# Designing a helical minibinder against sigma-70 region 4

A tyrosine, flanked by a histidine and a phenylalanine, is the landmark of this site on sigma-70, region 4 type 2, from Tetrasphaera. The binder is an 80-residue helical protein. All structures and binding outcomes here are computed estimates that no experiment has checked.

Target sequence: MLIVVPEGGLVDAAEFDHWYAAAYPRLVAQLTALVGDRAEAQDCVQEAFVRAWDRKPTLESVGEQDAWIRTTAYRLAVSRWRRLRRGRELTAQGLRAPRDPLADSETRLDLLDVLQRLPLDQRRVIVLHYFADRSVAQIAAEIGVPEGTVKSRLHRARAGLAGVSEGSLR

Starting binder: PSYEELFDLVDETSELAREFIEEYRPSKEIAFAIYRHVRPAREAFIAAVIYGSISLEEALRAIEEAREAVVEIIEEAKRR

Predicted starting complex, target first:
């Protein structure tokens, strides 16, 4: 749990700028763990902050403020993936796959790469719980599912990571 | 070091802090003291995972140190 003592919602540009400077690095890290690409995470988080400034949503705590940015950035990332996937599908039928410069049987696994192997719904809950320090109840409220669903997704996510991460050095 | 061990330690540290703060309702100063230990440990976790700037072993040690410090703060608060 992060201990935060906010006074309420955002009221002016100075308060917004202070919040942005304080929250941006942690939200980018959280989004990077989710999307697997730091530059994409930065873009989505930055756009989410622009939308927060434009809409000036009423958010009573830093937890609500962070969750709003995180949800908005997440939706932007998912929308971008759908557009990119449609474009790749149209071109992939007629084109060679790009070479992967990370020909990588010798590359050490790290947790970020392992997270990308999880289904998105499992990855999201593990990122919220471990990177954003959200309880099961807080995650359920943020993503709009029952707590039991969050618990089962966390369980499956951890099982999937255990199968890959524990001594899988080759 | 394993990712399971890392996740277990993060869970334990976060749960200790959260349970104490929710049930005991300590002063703001005690709550901030706990936060000052939990925040750097979470930053170490992120540094290892996202940035690769420290090893998994170094992150585990930092989180363990934070857990020990949080336990100490909680025990001290309860003696009063």
């Amino acid at each position: 749990m992060l201990i935060v003592v906010p006074e309420g919602g955002l009221v002016d540009a100075a308060e917004f700028d202070h919040w942005y400077a304080a929250a941006y690095p942690r939200l980018v890290a959280q989004l990077t763990a989710l999307v697997g690409d730091r530059a994409e995470a930065q873009d989505c988080v930055q756009e989410a902050f622009v939308r927060a400034w434009d809409r000036k949503p009423t958010l009573e705590s830093v937890g609500e403020q962070d969750a709003w940015i995180r949800t908005t950035a997440y939706r932007l990332a998912v929308s971008r993936w759908r557009r990119l996937r449609r474009g790749r599908e149209l071109t992939a039928q007629g084109l060679r796959a790009p070479r992967d410069p990370l020909a990588d049987s010798e590359t050490r696994l790290d947790l970020l790469d392992v997270l990308q192997r999880l289904p998105l719904d499992q990855r999201r809950v593990i990122v919220l719980h471990y990177f954003a320090d959200r309880s099961v109840a807080q995650i359920a409220a943020e993503i709009g599912v029952p707590e039991g669903t969050v618990k089962s997704r966390l369980h499956r996510a951890r099982a999937g990571l255990a199968g890959v991460s524990e001594g899988s050095l080759r | 070091p394993s990712y399971e061990e890392l996740f277990d330690l993060v869970d334990e540290t976060s749960e200790l802090a959260r349970e104490f703060i929710e049930e005991y309702r300590p002063s703001k100063e005690i709550a901030f003291a706990i936060y000052r230990h939990v925040r750097p440990a979470r930053e170490a976790f992120i540094a290892a995972v996202i940035y690769g700037s420290i090893s998994l072993e170094e992150a585990l040690r930092a989180i363990e140190e934070a857990r020990e410090a949080v336990v100490e703060i909680i025990e001290e608060a309860k003696r009063r």

That tyrosine is target Y130. Binder helix 1 sets F7 against it and against target L111, I126, R158 and L161, while binder E4, D8 and D11 form salt bridges with R158. From helix 2, F45 meets target Y130 and F131, and R42 pairs with target D133. Each candidate is compared with the baseline, meaning the best design so far.

## Candidate 1: F32→E

F32→E leaves the binder about as likely to bind, by the model. Neither side chain at this helix 2 position holds a target contact, which may explain why trading a ring for a charge matters so little. Binder E4 loses its salt bridge to target R158 without evident cost. The baseline keeps F32.

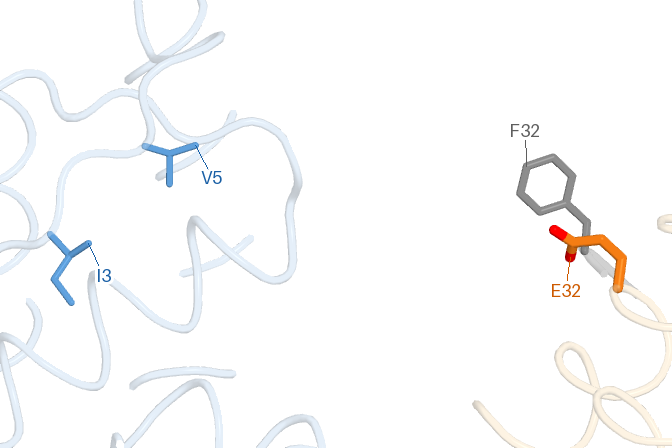
F32→E near target I3 and V5, with the old side chain gray, the new one orange and target residues blue. Each close-up shows one of several predicted models, with close polar atoms joined by dashes; only those that persist from model to model count as bonds in the text.

## Candidate 2: D8→E

With D8→E, the model finds binding less likely. D8, on helix 1, forms a salt bridge with target R158, and the glutamate version cannot be placed reliably. Since the charge is unchanged, the extra methylene may spoil the pairing geometry, though no dependable structure confirms this. D8 stays.

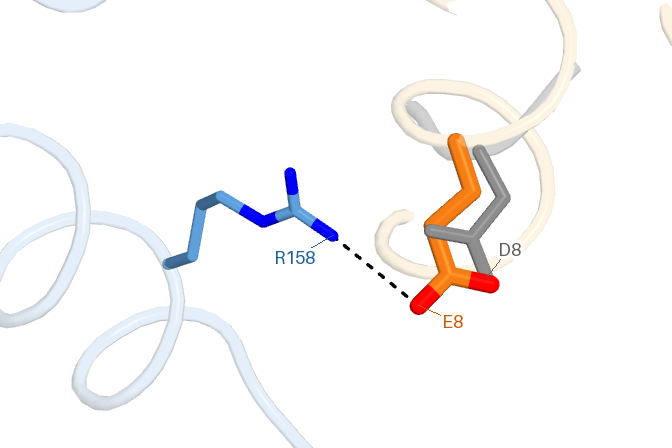
D8→E beside target R158.

## Candidate 3: D11→S + F45→W + G52→K

D11→S + F45→W + G52→K is more likely to bind, by the model. On helix 1, serine still touches target Y130 but gives up the aspartate's hydrogen bonds to H129 and Y130 and its salt bridge to R158. On helix 2, the larger tryptophan meets target L111 and F131, where phenylalanine met Y130 and F131. In the following loop, lysine adds a salt bridge to target D110.

Broader hydrophobic cover and a new charge pair could both help, but the binder also shifts, and no edit can be credited alone. All three enter the baseline.

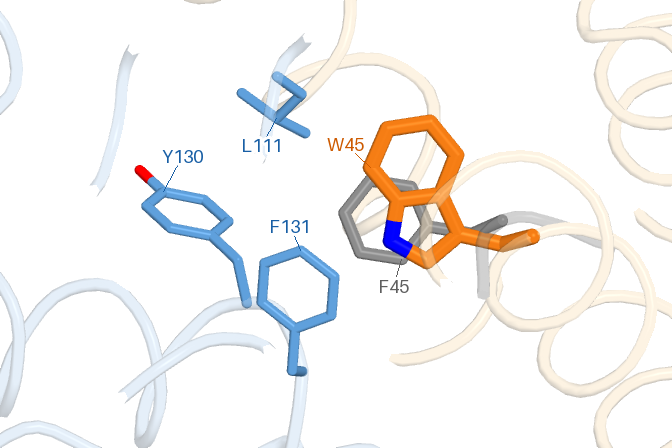
F45→W with target L111, Y130 and F131.

## Candidate 4: S2→T + F7→Y

Predicted binding becomes far less likely with S2→T + F7→Y, and no reliable complex emerges. Binder S2, in the opening loop, only grazes the target, whereas F7 sits among target L111, I126, Y130, F131 and L161. Burying a hydroxyl in that greasy pocket is the likelier problem, though threonine may contribute. Both edits are dropped.

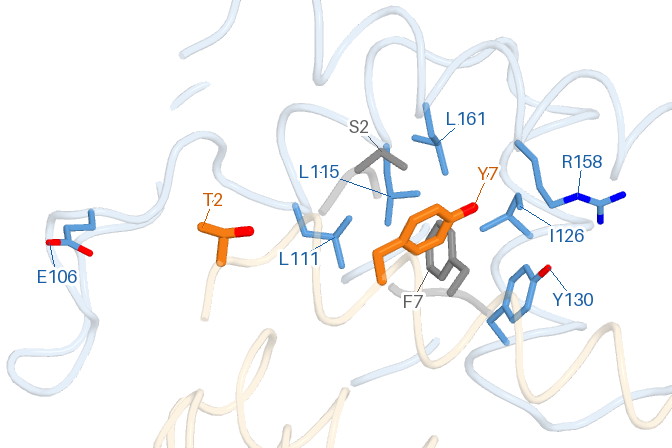
F7→Y + S2→T, with target residues including L111, I126, Y130 and L161.

## Candidate 5: K52→R + I54→R + E57→R

The model rates K52→R + I54→R + E57→R less likely to bind. Binder R52 retains the salt bridge to target D110, loop position 54 remains out of contact, and R57 on helix 3 merely brushes the target's tail. The added positive charge finds no new partner, but the contacts do not explain the decline. The baseline stands.

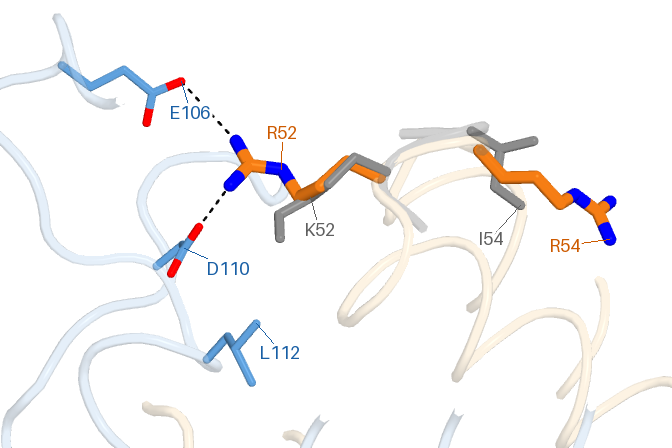
K52→R + I54→R near target E106, D110 and L112.

## Candidate 6: F7→M + I50→L

F7→M + I50→L makes binding more likely in the model. Methionine keeps target I126, Y130 and L161, leaves L111 and F131, and reaches R158. On helix 2, leucine keeps target A29, T32 and L112 while releasing A33 and F131. Binder S11 also gains a hydrogen bond to target H129.

Perhaps flexible methionine and differently branched leucine let the helices seat more comfortably, even while touching less of the target. The pair is carried forward.

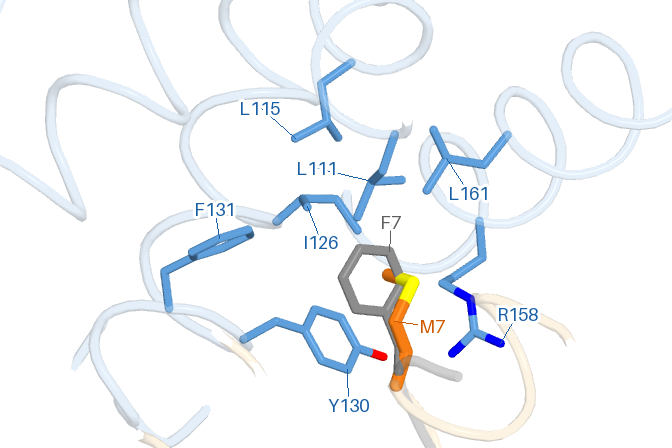
F7→M among target residues including I126, Y130, R158 and L161.

## Candidate 7: M7→F + W45→F + L50→I

Restoring three starting residues with M7→F + W45→F + L50→I gives a design the model considers less likely to bind. Binder F7 regains target L111 but loses I126 and R158, and I50 recovers A33 and F131. F45 touches only F131, whereas W45 by now also covers L111 and Y130 and hydrogen-bonds to the Y130 backbone.

Phenylalanine has no ring NH to donate, so that loss is a plausible contributor, though it is not isolated. M7, W45 and L50 remain.

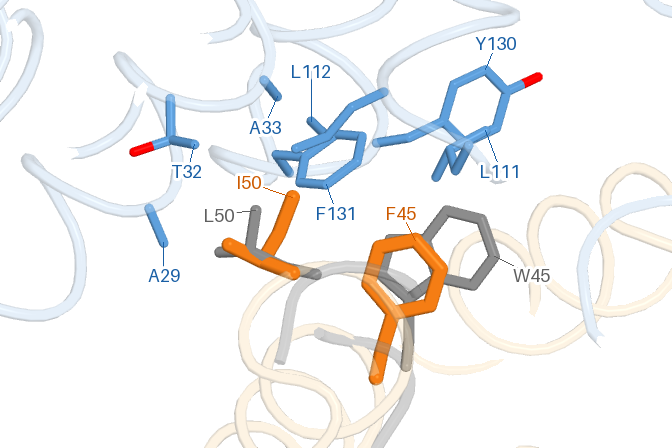
L50→I + W45→F, with target residues including A29, T32, L111, Y130 and F131.

## Candidate 8: E4→Q + M7→L + E15→W

By the model, E4→Q + M7→L + E15→W is much less likely to bind, and its placement is uncertain. All three positions are on helix 1. E4 and E15 only skim the target, while M7 lies against target I126, Y130, R158 and L161. Branched leucine may fit that pocket poorly, or the bulky tryptophan may intrude near target H129. None is kept.

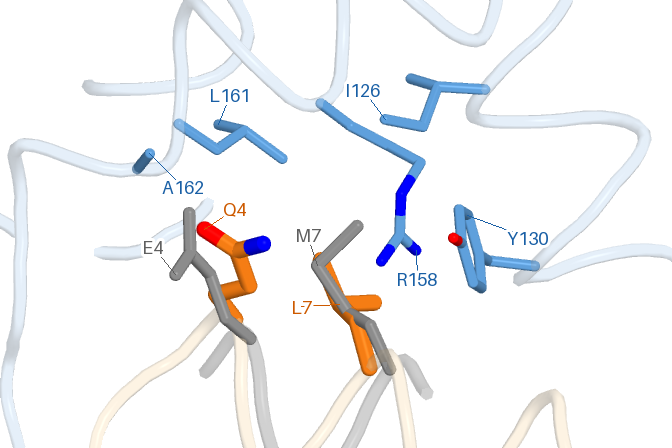
M7→L + E4→Q near target I126, Y130, R158, L161 and A162.

## Candidate 9: Y35→E

Y35→E raises the modeled likelihood of binding. This helix 2 tyrosine touched target L2 in the starting design but has no lasting contact in the baseline, and glutamate makes none either. The contacts leave the gain unexplained, although glutamate generally suits an exposed helix surface. E35 joins the baseline.

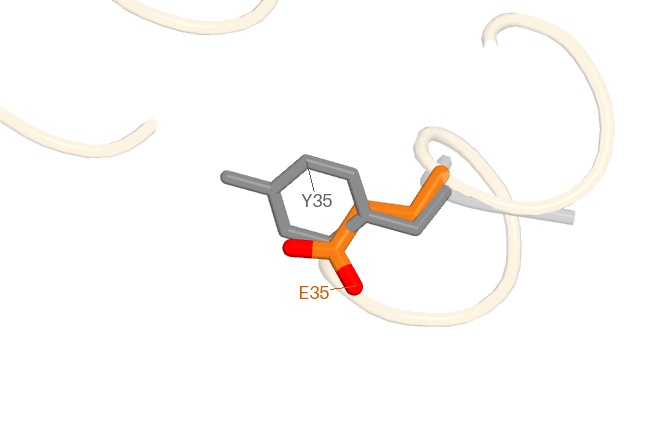
Y35→E, with no target residue close enough to draw.

## Candidate 10: E4→D

The model sees binding as about equally likely after E4→D. Binder E4 rests against target A162, while the shorter aspartate instead forms a salt bridge and a backbone hydrogen bond with R158. An extra charge pair here evidently brings no net benefit, perhaps because D8 already engages that arginine. E4 stays.

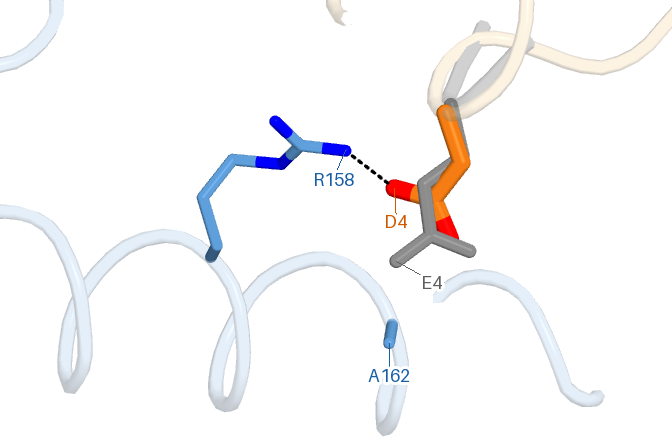
E4→D beside target R158 and A162.

## Candidate 11: E4→L + K52→G

E4→L + K52→G is less likely to bind, according to the model. Leucine adds target L161 to the A162 contact, but glycine gives up the D110 salt bridge. On binder helix 2, R42 slips off target Y130 and W45 loses its hydrogen bond to that residue's backbone. The added hydrophobic contact apparently cannot offset these losses, and the baseline holds.

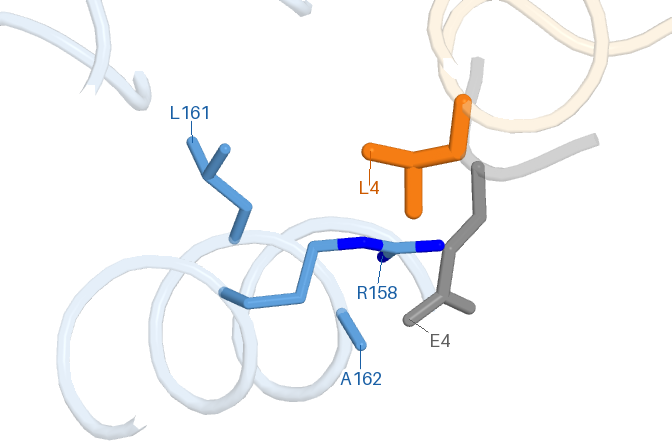
E4→L near target R158, L161 and A162.

## Candidate 12: S11→H

S11→H alone makes modeled binding far less likely. Histidine touches target H129 and Y130 but loses serine's hydrogen bond to H129. Farther along helix 1, binder S14 and R18 lose their hydrogen bonds to target D133. The ring probably takes up too much room and pushes the helix off its polar partners. S11 is retained.

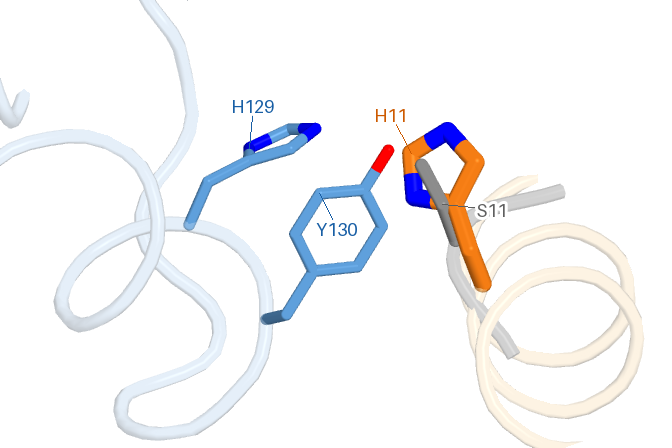
S11→H against target H129 and Y130.

## Candidate 13: E4→L + A41→G + K52→G

Binding is less likely, by the model, for E4→L + A41→G + K52→G. Binder L4 again meets target L161 and A162, the D110 salt bridge disappears, and R42 and W45 loosen their hold on Y130. Position 41 on helix 2 has no target contact either way. Glycine can weaken a helix, but the result resembles candidate 11, which lacks that edit. Nothing is adopted.

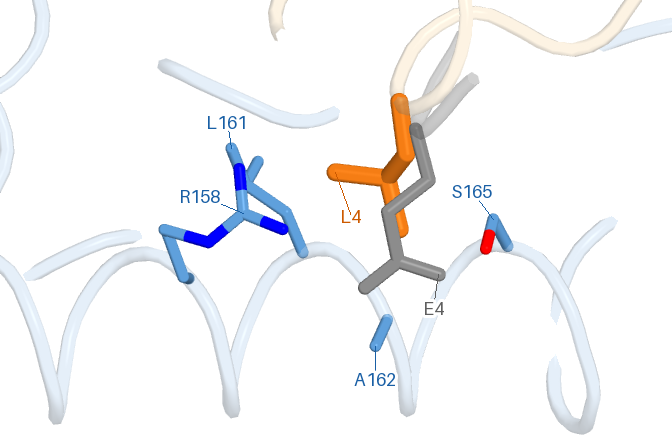
E4→L with target R158, L161, A162 and S165.

## Candidate 14: E5→G + K52→G

For E5→G + K52→G, the modeled chance of binding falls sharply. Position 5 does not engage the target, but glycine there may fray helix 1. That would compound the missing salt bridge to target D110 and the weakened contacts of binder R42 and W45 with Y130. The baseline is unchanged.

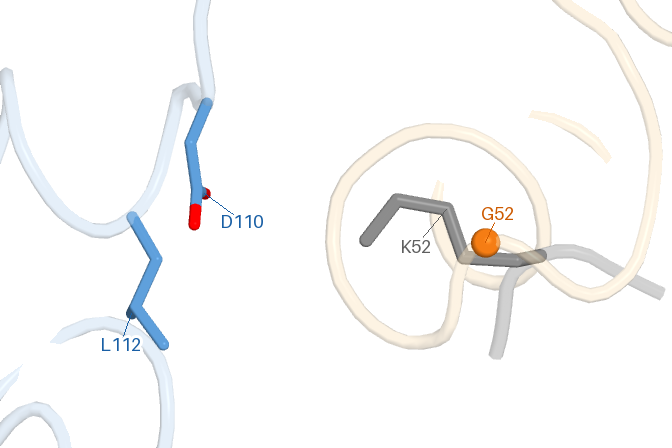
K52→G near target D110 and L112.

## Candidate 15: I30→T + K52→G

I30→T + K52→G comes out far less likely to bind in the model. Along with the D110 salt bridge, the binder loses R42's contact and hydrogen bond with target Y130. Position 30 on helix 2 has no target partner before or after, so polar threonine may be disturbing the binder's own packing. Both edits are discarded.

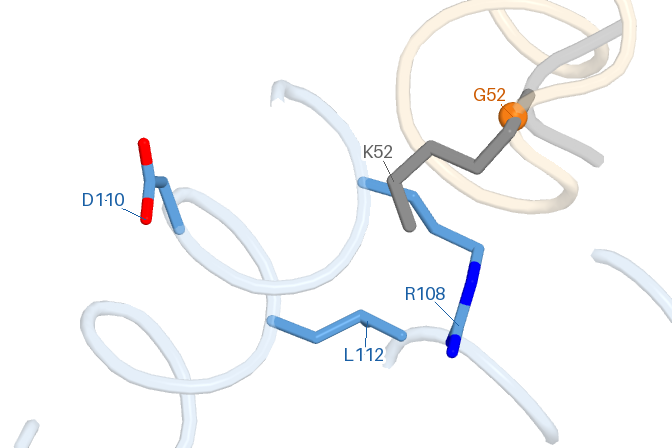
K52→G beside target R108, D110 and L112.

## Candidate 16: A48→L + K52→G + L56→K

A48→L + K52→G + L56→K is about as likely to bind as the baseline, by the model. Binder L48 on helix 2 makes no target contact, and K56 on helix 3 just grazes target E166. The D110 salt bridge goes, and R42 and W45 lose contacts with Y130, yet the outcome holds.

The companion edits may compensate in ways the contacts do not reveal. K52 therefore looks helpful but not indispensable, and the baseline keeps it.

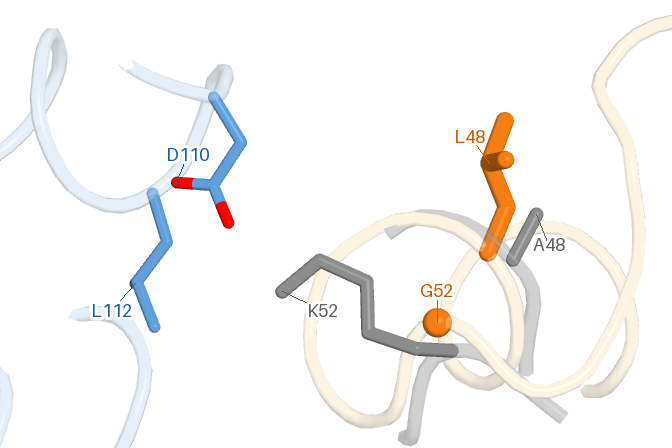
K52→G + A48→L near target D110 and L112.

## Candidate 17: R18→M + Y51→H

With R18→M + Y51→H, the model judges binding much less likely. Binder R18, on helix 1, forms a salt bridge with target D133 and a hydrogen bond to its backbone. Methionine can do neither and keeps only the S135 contact. Position 51 on helix 2 is peripheral with either ring, and R42 also loses its hold on target Y130. Removing the arginine is the likelier cause, though it is not tested alone. Neither edit is kept.

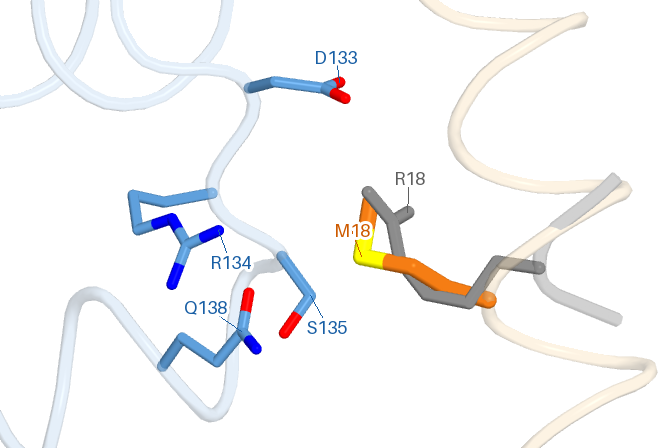
R18→M near target D133, R134, S135 and Q138.

## The resulting design

The best design is candidate 9, carrying F7→M + D11→S + Y35→E + F45→W + I50→L + G52→K. By the model, it is far more likely to bind than the starting binder, and its interface is predicted with confidence.

Final binder: PSYEELMDLVSETSELAREFIEEYRPSKEIAFAIERHVRPAREAWIAAVLYKSISLEEALRAIEEAREAVVEIIEEAKRR

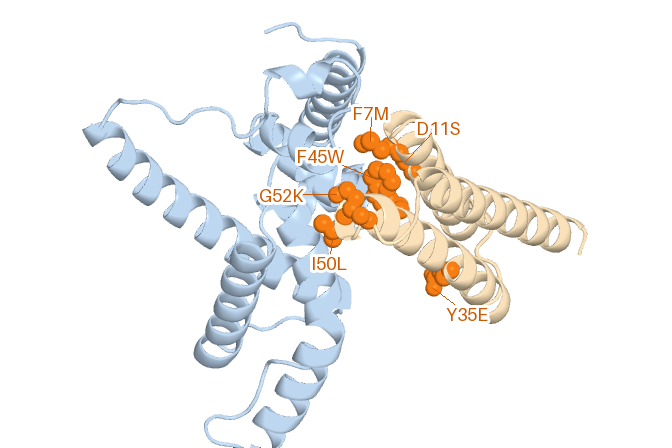
The final complex, with the target pale blue, the binder pale orange and side chains that differ from the start as orange spheres.

## What this target wants

The predictions favor a hydrophobic center around target L111, Y130, F131 and L161. The preferred binder combination has flexible methionine at 7, tryptophan at 45 to cover the surface and hydrogen-bond to the Y130 backbone, and leucine at 50 against target A29, T32 and L112. Binder Y3 and V49 complete the cover of L111.

Around that center, they favor well-placed polar side chains: a short acid at binder position 8 for target R158, a small serine at 11 for H129, and S14, R18 and R42 for D133. Lysine at 52 usefully pairs with target D110, while position 4 accepts either acid and the non-contacting position 35 prefers glutamate to tyrosine.

The clearest things to avoid are a bulky ring at 11 and a longer acid at 8. Combined edits also caution against tyrosine or leucine at 7, losing the charge at 18, adding arginines around 52 to 57, and placing glycine at 5 or threonine at 30.